# A nanobody against a UPF0033 domain protein

The target is a UPF0033 domain-containing protein from Emcibacteraceae.

Target sequence: MKVNNPADVAGGKSAPLDLDVRGHKCPIPILRLRRCLEGQAAGTYIRITATDPMTQIDIPHFCQQAGHMLIEQTEIGENLYFLIKKTGD

Starting nanobody, numbered sequentially along the chain rather than by an antibody scheme: QVQLVESGGGLVQAGGSLRLSCAASGITGIIILSGWYRQAPGKERELVAGIDYRRDAPYYADSVKGRFTISRDNAKNTVYLQMNSLKPEDTAVYYCAAYIREYGYIAYWGQGTQVTVSS

Structure prediction before any mutation:
Amino acid sequence: MKVNNPADVAGGKSAPLDLDVRGHKCPIPILRLRRCLEGQAAGTYIRITATDPMTQIDIPHFCQQAGHMLIEQTEIGENLYFLIKKTGD
Amino acid sequence: QVQLVESGGGLVQAGGSLRLSCAASGITGIIILSGWYRQAPGKERELVAGIDYRRDAPYYADSVKGRFTISRDNAKNTVYLQMNSLKPEDTAVYYCAAYIREYGYIAYWGQGTQVTVSS
Repeated sequence: MKVNNPADVAGGKSAPLDLDVRGHKCPIPILRLRRCLEGQAAGTYIRITATDPMTQIDIPHFCQQAGHMLIEQTEIGENLYFLIKKTGD
Repeated sequence: QVQLVESGGGLVQAGGSLRLSCAASGITGIIILSGWYRQAPGKERELVAGIDYRRDAPYYADSVKGRFTISRDNAKNTVYLQMNSLKPEDTAVYYCAAYIREYGYIAYWGQGTQVTVSS
């Protein structure tokens, strides 16, 4: 049986959408995140992979200003990982 | 508690220069990154210049490259933005921000300083 949302995974919620912005520098990661979110319903999870260190300031700020939830933020080697949830408002 | 305080803003004619300062106090961790952002009326806040303390490598937005210089004085926990060849398009509130490693991912922001460039 096919899941209508390709981001769906086990557990009954939508799987995170993957947004890969590695190699991009500010402002590109934020611009791409904003565009990605404009197409998504509230409750969608976005998993972001970045390499620009400034995303460690930009992404939390964007989430705070736009009212989205920053669920996780980790650094492994040169890669930066963020998990956010788009809120309804 | 960490506080970032910007200073050095003001009114300047096009072609002029200003130097912004951002003094950090109350730091209990290590500053990893600092940045200068700006927000013009009706626009979103954008990164202008940043510096990664571990790499000592500055970053500049294309719109300011060659005109603005970010620098720091670690002894004073202060970051600077030297702004040369100012244009009316540079008019904005300028904010400093710092990413500080303490108990996680904590970014701190200053209150902002107004820069107005008249023609």

All structures and binding effects described here are computational predictions, with no experimental measurements behind them.

## CDR1 and CDR2 beside the target's Pro53

Each variant is built on, and compared with, the best design so far, called the template. The first carries p.Leu33Arg + p.Ile51Pro. In the starting nanobody, Leu33 of CDR1 packs against the target's Pro53, Gln56 and Ile57, while Ile51 of CDR2 only grazes the target's Met54. Predicted affinity falls steeply, and no reliable binding pose emerges. Arginine brings a charge to a largely nonpolar patch, and proline removes a backbone hydrogen-bond donor, so either could be responsible.

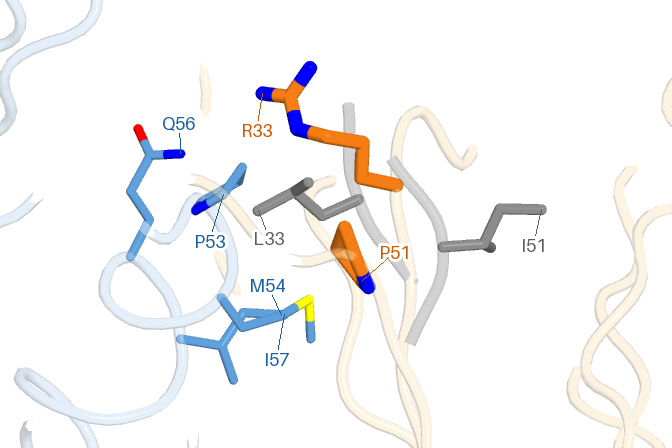
The p.Leu33Arg + p.Ile51Pro variant is laid onto the template's pose near target Pro53, Met54, Gln56 and Ile57, with old side chains in gray, new ones in orange and target residues in blue. Here and below, any dashes link polar atoms that lie close in one sampled model; only those that persist from model to model count as bonds in the text.

In p.Asp52Met + p.Ala98Arg, both original residues are marginal to the interface: Asp52 of CDR2 brushes the target's Pro53, and Ala98 of CDR3 brushes its Ile57. The pair is strongly disfavored by the calculation, which cannot place the nanobody with confidence. Both replacements are longer and may crowd their surroundings, but such faint original contacts explain little.

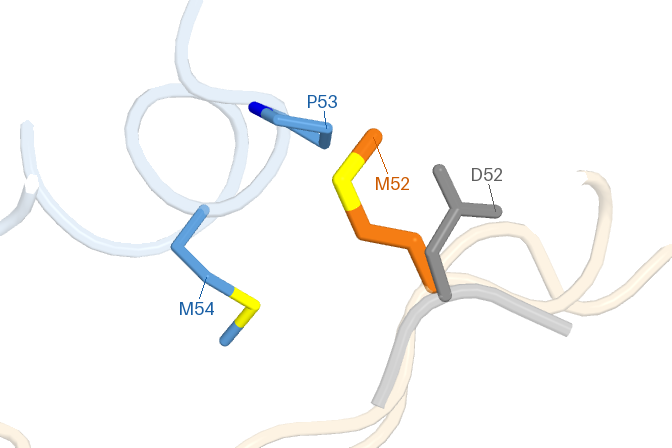
The p.Asp52Met mutation is shown near target Pro53 and Met54, with the variant laid onto the template's pose.

## CDR3 beside the target's Gln56 and Ile57

Two CDR3 tyrosines change in p.Tyr99Leu + p.Tyr105Leu. Tyr99 rests on the target's helical residues Gln56 and Ile57, and Tyr105 packs against the target's Gln73 and hydrogen-bonds to its backbone. Predicted affinity rises, and this variant becomes the template. Leu99 keeps both packing partners, whereas Leu105 gives up the Gln73 contacts and just reaches Gln56. The hydrogen bond is evidently dispensable in this setting. Smaller aliphatic side chains may let the loop settle more easily against the helix, though neither mutation can be credited alone.

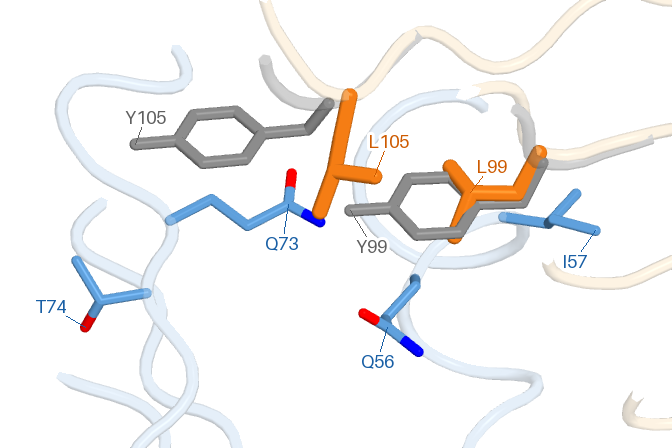
The p.Tyr99Leu + p.Tyr105Leu mutations are shown with target Gln56, Ile57, Gln73 and Thr74.

The variant p.Ser34Glu + p.Leu99Val alters Ser34 of CDR1, in slight contact with the target's Met54, and the new Leu99, which lies on Gln56 and Ile57. It is computed to be highly unfavorable and has no dependable pose. Valine may be too short to do the packing of leucine, or the larger, charged glutamate may be hard to accommodate.

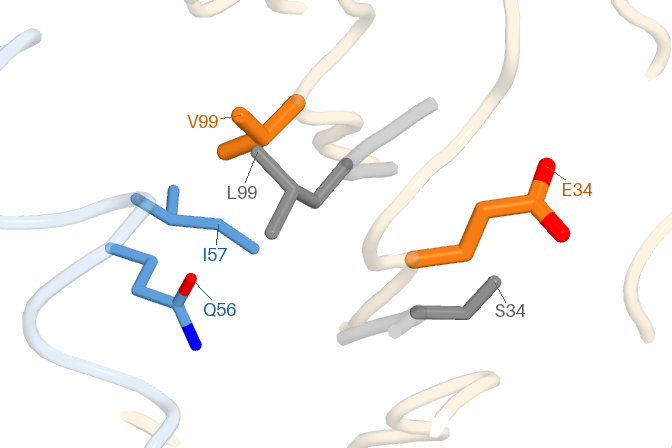
The p.Ser34Glu + p.Leu99Val mutations are shown with target Gln56 and Ile57.

## The surface around the target's Pro53 and Met54

The single mutation p.Gly35Met adds a side chain to a CDR1 residue that scarcely meets the target's Met54. Predicted affinity falls sharply, and the binding mode becomes uncertain. Here the effect belongs to one position. Glycine probably leaves room for the target to approach, or for the nanobody's own side chains to pack, and methionine would fill that space. A residue with little contact can still matter through its small size.

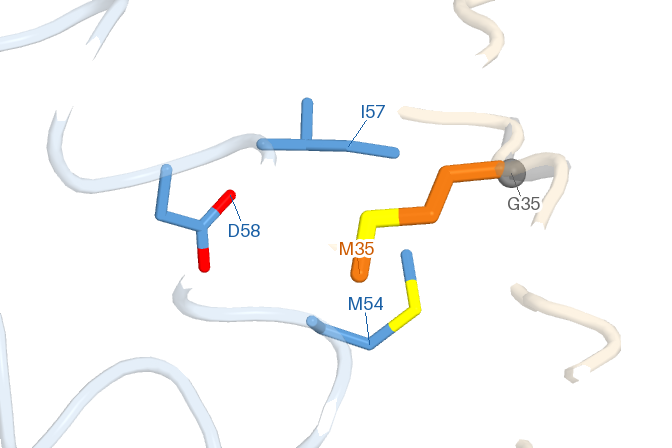
The p.Gly35Met variant is laid onto the template's pose beside target Met54, Ile57 and Asp58.

All three CDRs change in p.Leu33Tyr + p.Arg55Tyr + p.Ala97His. In the template, Leu33 packs on the target's Pro53, Arg55 lightly touches its Pro53 and Glu78, and Ala97 sits against its Ile57. The calculation strongly disfavors the combination and finds no convincing pose. Rings at positions 33 and 97 could overfill the space along the helix, although the loss of arginine's charge may also contribute.

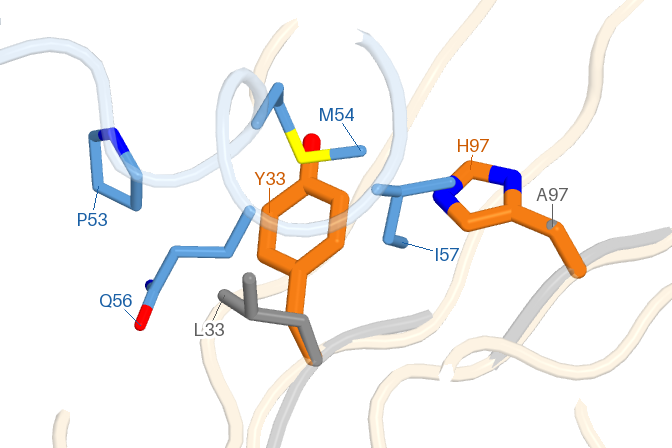
The p.Leu33Tyr and p.Ala97His mutations are shown near target Pro53, Met54, Gln56 and Ile57, with the variant laid onto the template's pose.

With p.Leu33Asp + p.Ala97Leu, the same contacts with the target's Pro53 and Ile57 are at stake. Predicted affinity is about unchanged, and the template is retained. The modelled nanobody, however, now binds in a different pose. Its Asp33 forms a salt bridge with the target's Lys85, hydrogen-bonds to the target's Tyr45, and packs against both that tyrosine and Ile71. Its Leu97 also lies on Tyr45. These new partners seem to compensate for the old ones, so the result does not show that the original site accepts either mutation.

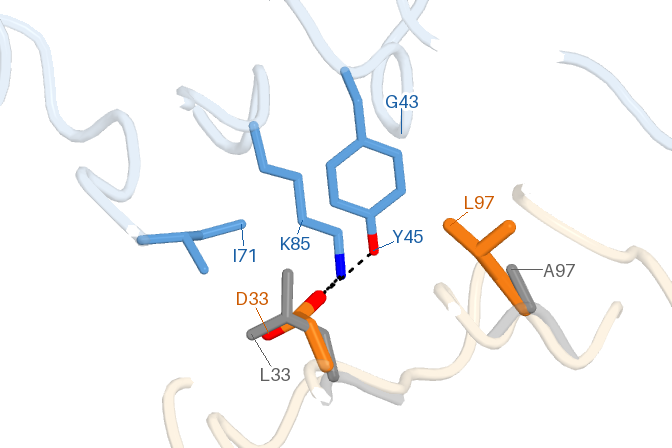
The p.Leu33Asp + p.Ala97Leu mutations are shown with target Gly43, Tyr45, Ile71 and Lys85, with the template laid onto the new pose.

In p.Gly35Met + p.Tyr59Phe + p.Leu99Gly, Gly35 is again the residue at the edge of the target's Met54. Tyr59 of CDR2 packs on the target's Lys25 and hydrogen-bonds to the backbone of its Cys26, while Leu99 covers Gln56 and Ile57. The set is computed to be very unfavorable, with no trustworthy pose. Phenylalanine lacks the tyrosine hydroxyl and glycine offers no side chain for packing. Since Met35 is already damaging alone, the cost of those two changes cannot be judged.

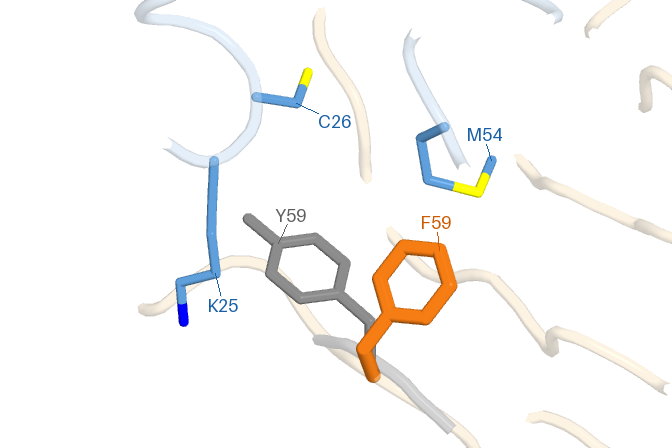
The p.Tyr59Phe mutation is shown near target Lys25, Cys26 and Met54, with the variant laid onto the template's pose.

The pair p.Leu33Val + p.Asp52Ser shortens two side chains near the target's Pro53, which Leu33 packs against and Asp52 merely skims. Predicted affinity falls a long way, and the complex is no longer confidently modelled. Valine preserves nonpolar character but may lack the necessary reach. Alternatively, the aspartate may help to organize CDR2 in a way that serine cannot.

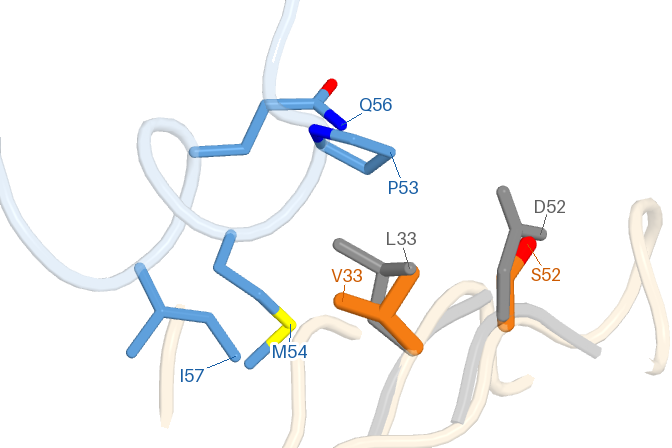
The p.Leu33Val + p.Asp52Ser variant is laid onto the template's pose beside target Pro53, Met54, Gln56 and Ile57.

The mutation p.Asp52Glu lengthens that same lightly touching residue by one methylene and keeps its charge. The calculation is essentially indifferent, so the template stays. Glu52 now packs on the target's Pro53, but the closer contact brings no evident predicted gain. Both acidic residues are tolerated here; whether the charge is required remains open, because methionine and serine appear only alongside other mutations.

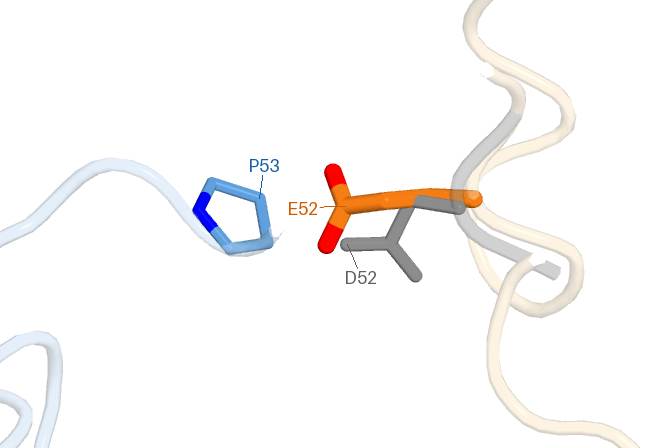
The p.Asp52Glu mutation is shown beside target Pro53.

In p.Leu33Tyr + p.Ala98Gly, the original residues are the leucine on the target's Pro53 and the alanine at the fringe of its Ile57. This variant is heavily disfavored by the calculation and lacks a credible pose. Tyr33 is common to two such results, which suggests that its ring fits poorly, but glycine could also loosen the base of CDR3.

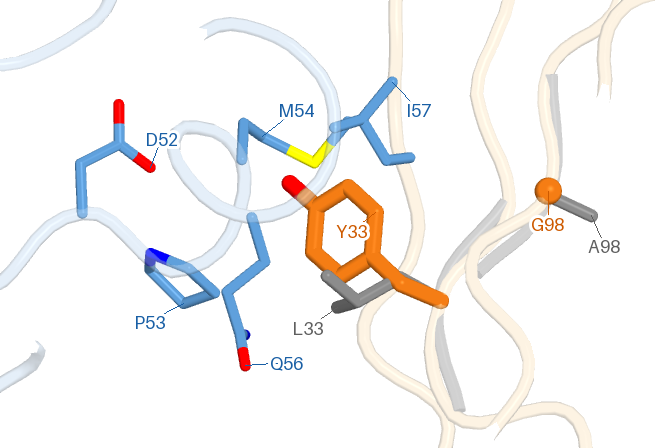
The p.Leu33Tyr + p.Ala98Gly variant is laid onto the template's pose beside target Asp52, Pro53, Met54, Gln56 and Ile57.

## Nanobody position 107 and the target helix

The variant p.Ile32Leu + p.Glu102Ser + p.Ala107Val changes two residues with no steady target contact, Ile32 in CDR1 and Glu102 in CDR3, together with Ala107 of CDR3, which packs on the target's Ile57. It is computed to be favorable, and all three mutations enter the template. Leu32 and Ser102 still make no steady contact, while Val107 touches both Ile57 and the target's Pro60. Elsewhere, the nanobody's Tyr37 loses its packing on Met54, and Leu99 loses its packing on Ile57. Fuller coverage of the nonpolar helix face by valine is a plausible reason for the gain, though the other two mutations could act indirectly.

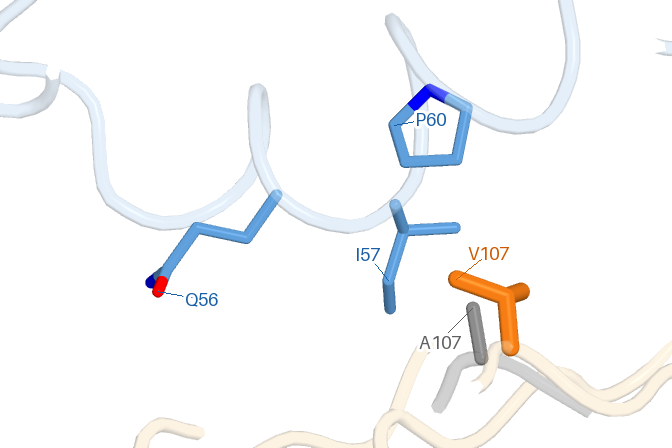
The p.Ala107Val mutation is shown with target Gln56, Ile57 and Pro60.

In p.Tyr59Leu + p.Val107Tyr, Tyr59 starts with a hydrogen bond to the backbone of the target's Cys26, and Val107 with packing on Ile57 and Pro60. Predicted affinity falls drastically, leaving the pose in doubt. Tyrosine may be too large for the space that valine occupies, and leucine at position 59 supplies neither a ring nor a hydroxyl. The two effects cannot be separated.

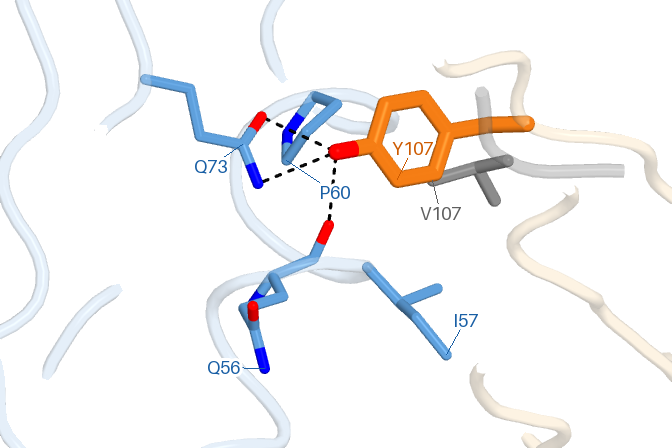
The p.Val107Tyr mutation is shown with target Gln56, Ile57, Pro60 and Gln73.

On its own, p.Val107Asp puts a charged residue of similar size in place of the valine lying on the target's Ile57 and Pro60. The change is computed to be strongly unfavorable. Asp107 still touches both residues, so the difference probably lies in chemistry. A carboxylate pressed against hydrocarbon sheds water without gaining a polar partner, a cost that valine avoids.

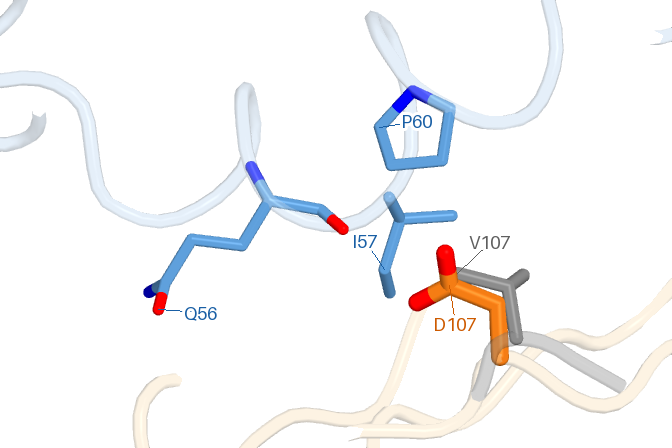
The p.Val107Asp mutation is shown with target Gln56, Ile57 and Pro60.

The pair p.Leu99Tyr + p.Val107Ala restores two starting residues, replacing the leucine on the target's Gln56 and the valine on its Ile57 and Pro60. Predicted affinity falls markedly. Tyr99 packs on Gln56 and Ile57 and hydrogen-bonds to the target's Gln73, and the nanobody's Tyr37 gains packing on the target's Asp58. Ala107, however, keeps Ile57 and loses Pro60. The added contacts do not rescue the variant, which supports Leu99 and Val107 as a pair without showing which matters more.

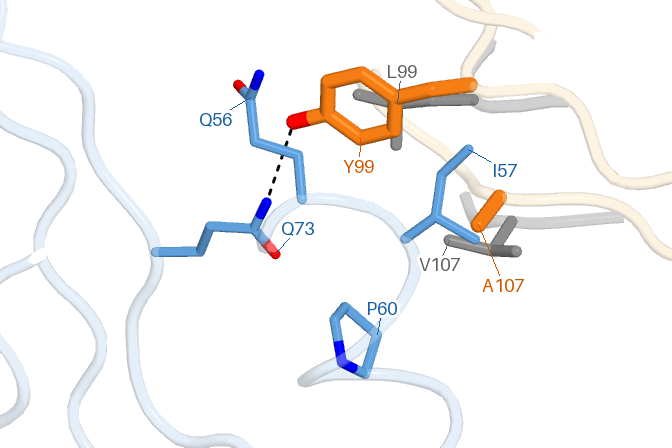
The p.Leu99Tyr + p.Val107Ala mutations are shown with target Gln56, Ile57, Pro60 and Gln73.

## CDR2 at the rim of the interface

The mutation p.Pro58Thr replaces a CDR2 proline that has no steady contact with the target. It is favored by the calculation and is carried into the template. Thr58 makes no steady contact either, but its neighbor Tyr59 gives up the hydrogen bond to the target's Cys26 and now packs on Pro53 and Met54. Removing proline's backbone constraint may allow the tyrosine to settle onto this nonpolar patch.

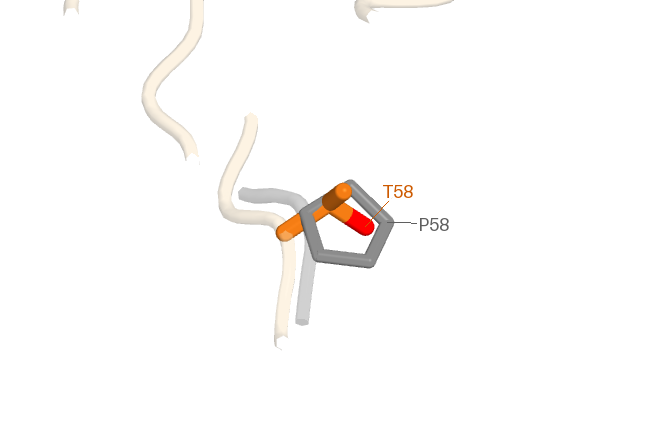
The p.Pro58Thr mutation is shown with no target residue close enough to be drawn.

With p.Arg55Leu, the residue replaced is a CDR2 arginine that, in the current template, forms a salt bridge with the target's Glu75. Predicted affinity falls, and the template is kept. Leu55 has no steady target contact. The likely cause is loss of the charge pair, since a shorter, neutral side chain has little to offer this acidic edge.

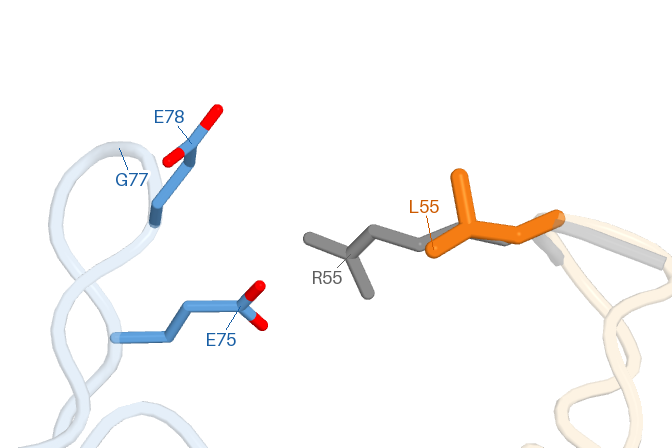
The p.Arg55Leu mutation is shown with target Glu75, Gly77 and Glu78.

## What the target wants from a binder

The best design overall carries p.Ile32Leu + p.Pro58Thr + p.Tyr99Leu + p.Glu102Ser + p.Tyr105Leu + p.Ala107Val. Its predicted affinity is far above that of the starting nanobody, and its interface is modelled with confidence.

Final sequence: QVQLVESGGGLVQAGGSLRLSCAASGITGIILLSGWYRQAPGKERELVAGIDYRRDATYYADSVKGRFTISRDNAKNTVYLQMNSLKPEDTAVYYCAALIRSYGLIVYWGQGTQVTVSS

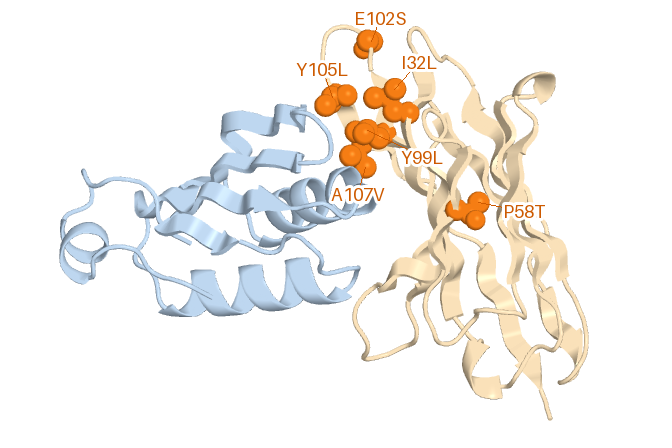
The whole final complex is shown with the target in pale blue, the nanobody in pale orange and the side chains that differ from the start as orange spheres.

The predictions favor closely fitted, mostly nonpolar coverage of the target's helical surface. Its Ile57 is central, meeting the nanobody's Leu33, Tyr37, Ala97, Val107 and Trp109. Leu33 and Tyr59 cover the target's Pro53 and Met54, and Leu47 lies on its Cys26 and Met54. In CDR3, the favored side chains are modest and aliphatic: Leu99 on the target's Gln56, Leu105 on its Gln73, and Val107 reaching its Pro60. Threonine is preferred to proline at nanobody position 58, apparently for how it positions Tyr59.

Around this core, the modelled interface pairs complementary polar groups. The nanobody's Arg54 and Arg55 form salt bridges with the target's Glu75, its Glu44 pairs with the target's Arg34, and its Tyr37 hydrogen-bonds to the target's Asp58. Its Arg45 and Trp109 also pack on the target's His61. Of these residues only Arg55 is varied, so the importance of the others is inferred from the structure.

The clearest things to avoid, according to the predictions, are a bulky side chain such as methionine at nanobody position 35, a negative charge at 107 and a nonpolar replacement for Arg55. Combined mutations also suggest keeping Leu33 and a small residue at 97, since every variant altering them loses or changes the pose. An added contact or hydrogen bond is not enough in itself: the calculation appears to favor side chains whose size and polarity match the surface beneath them.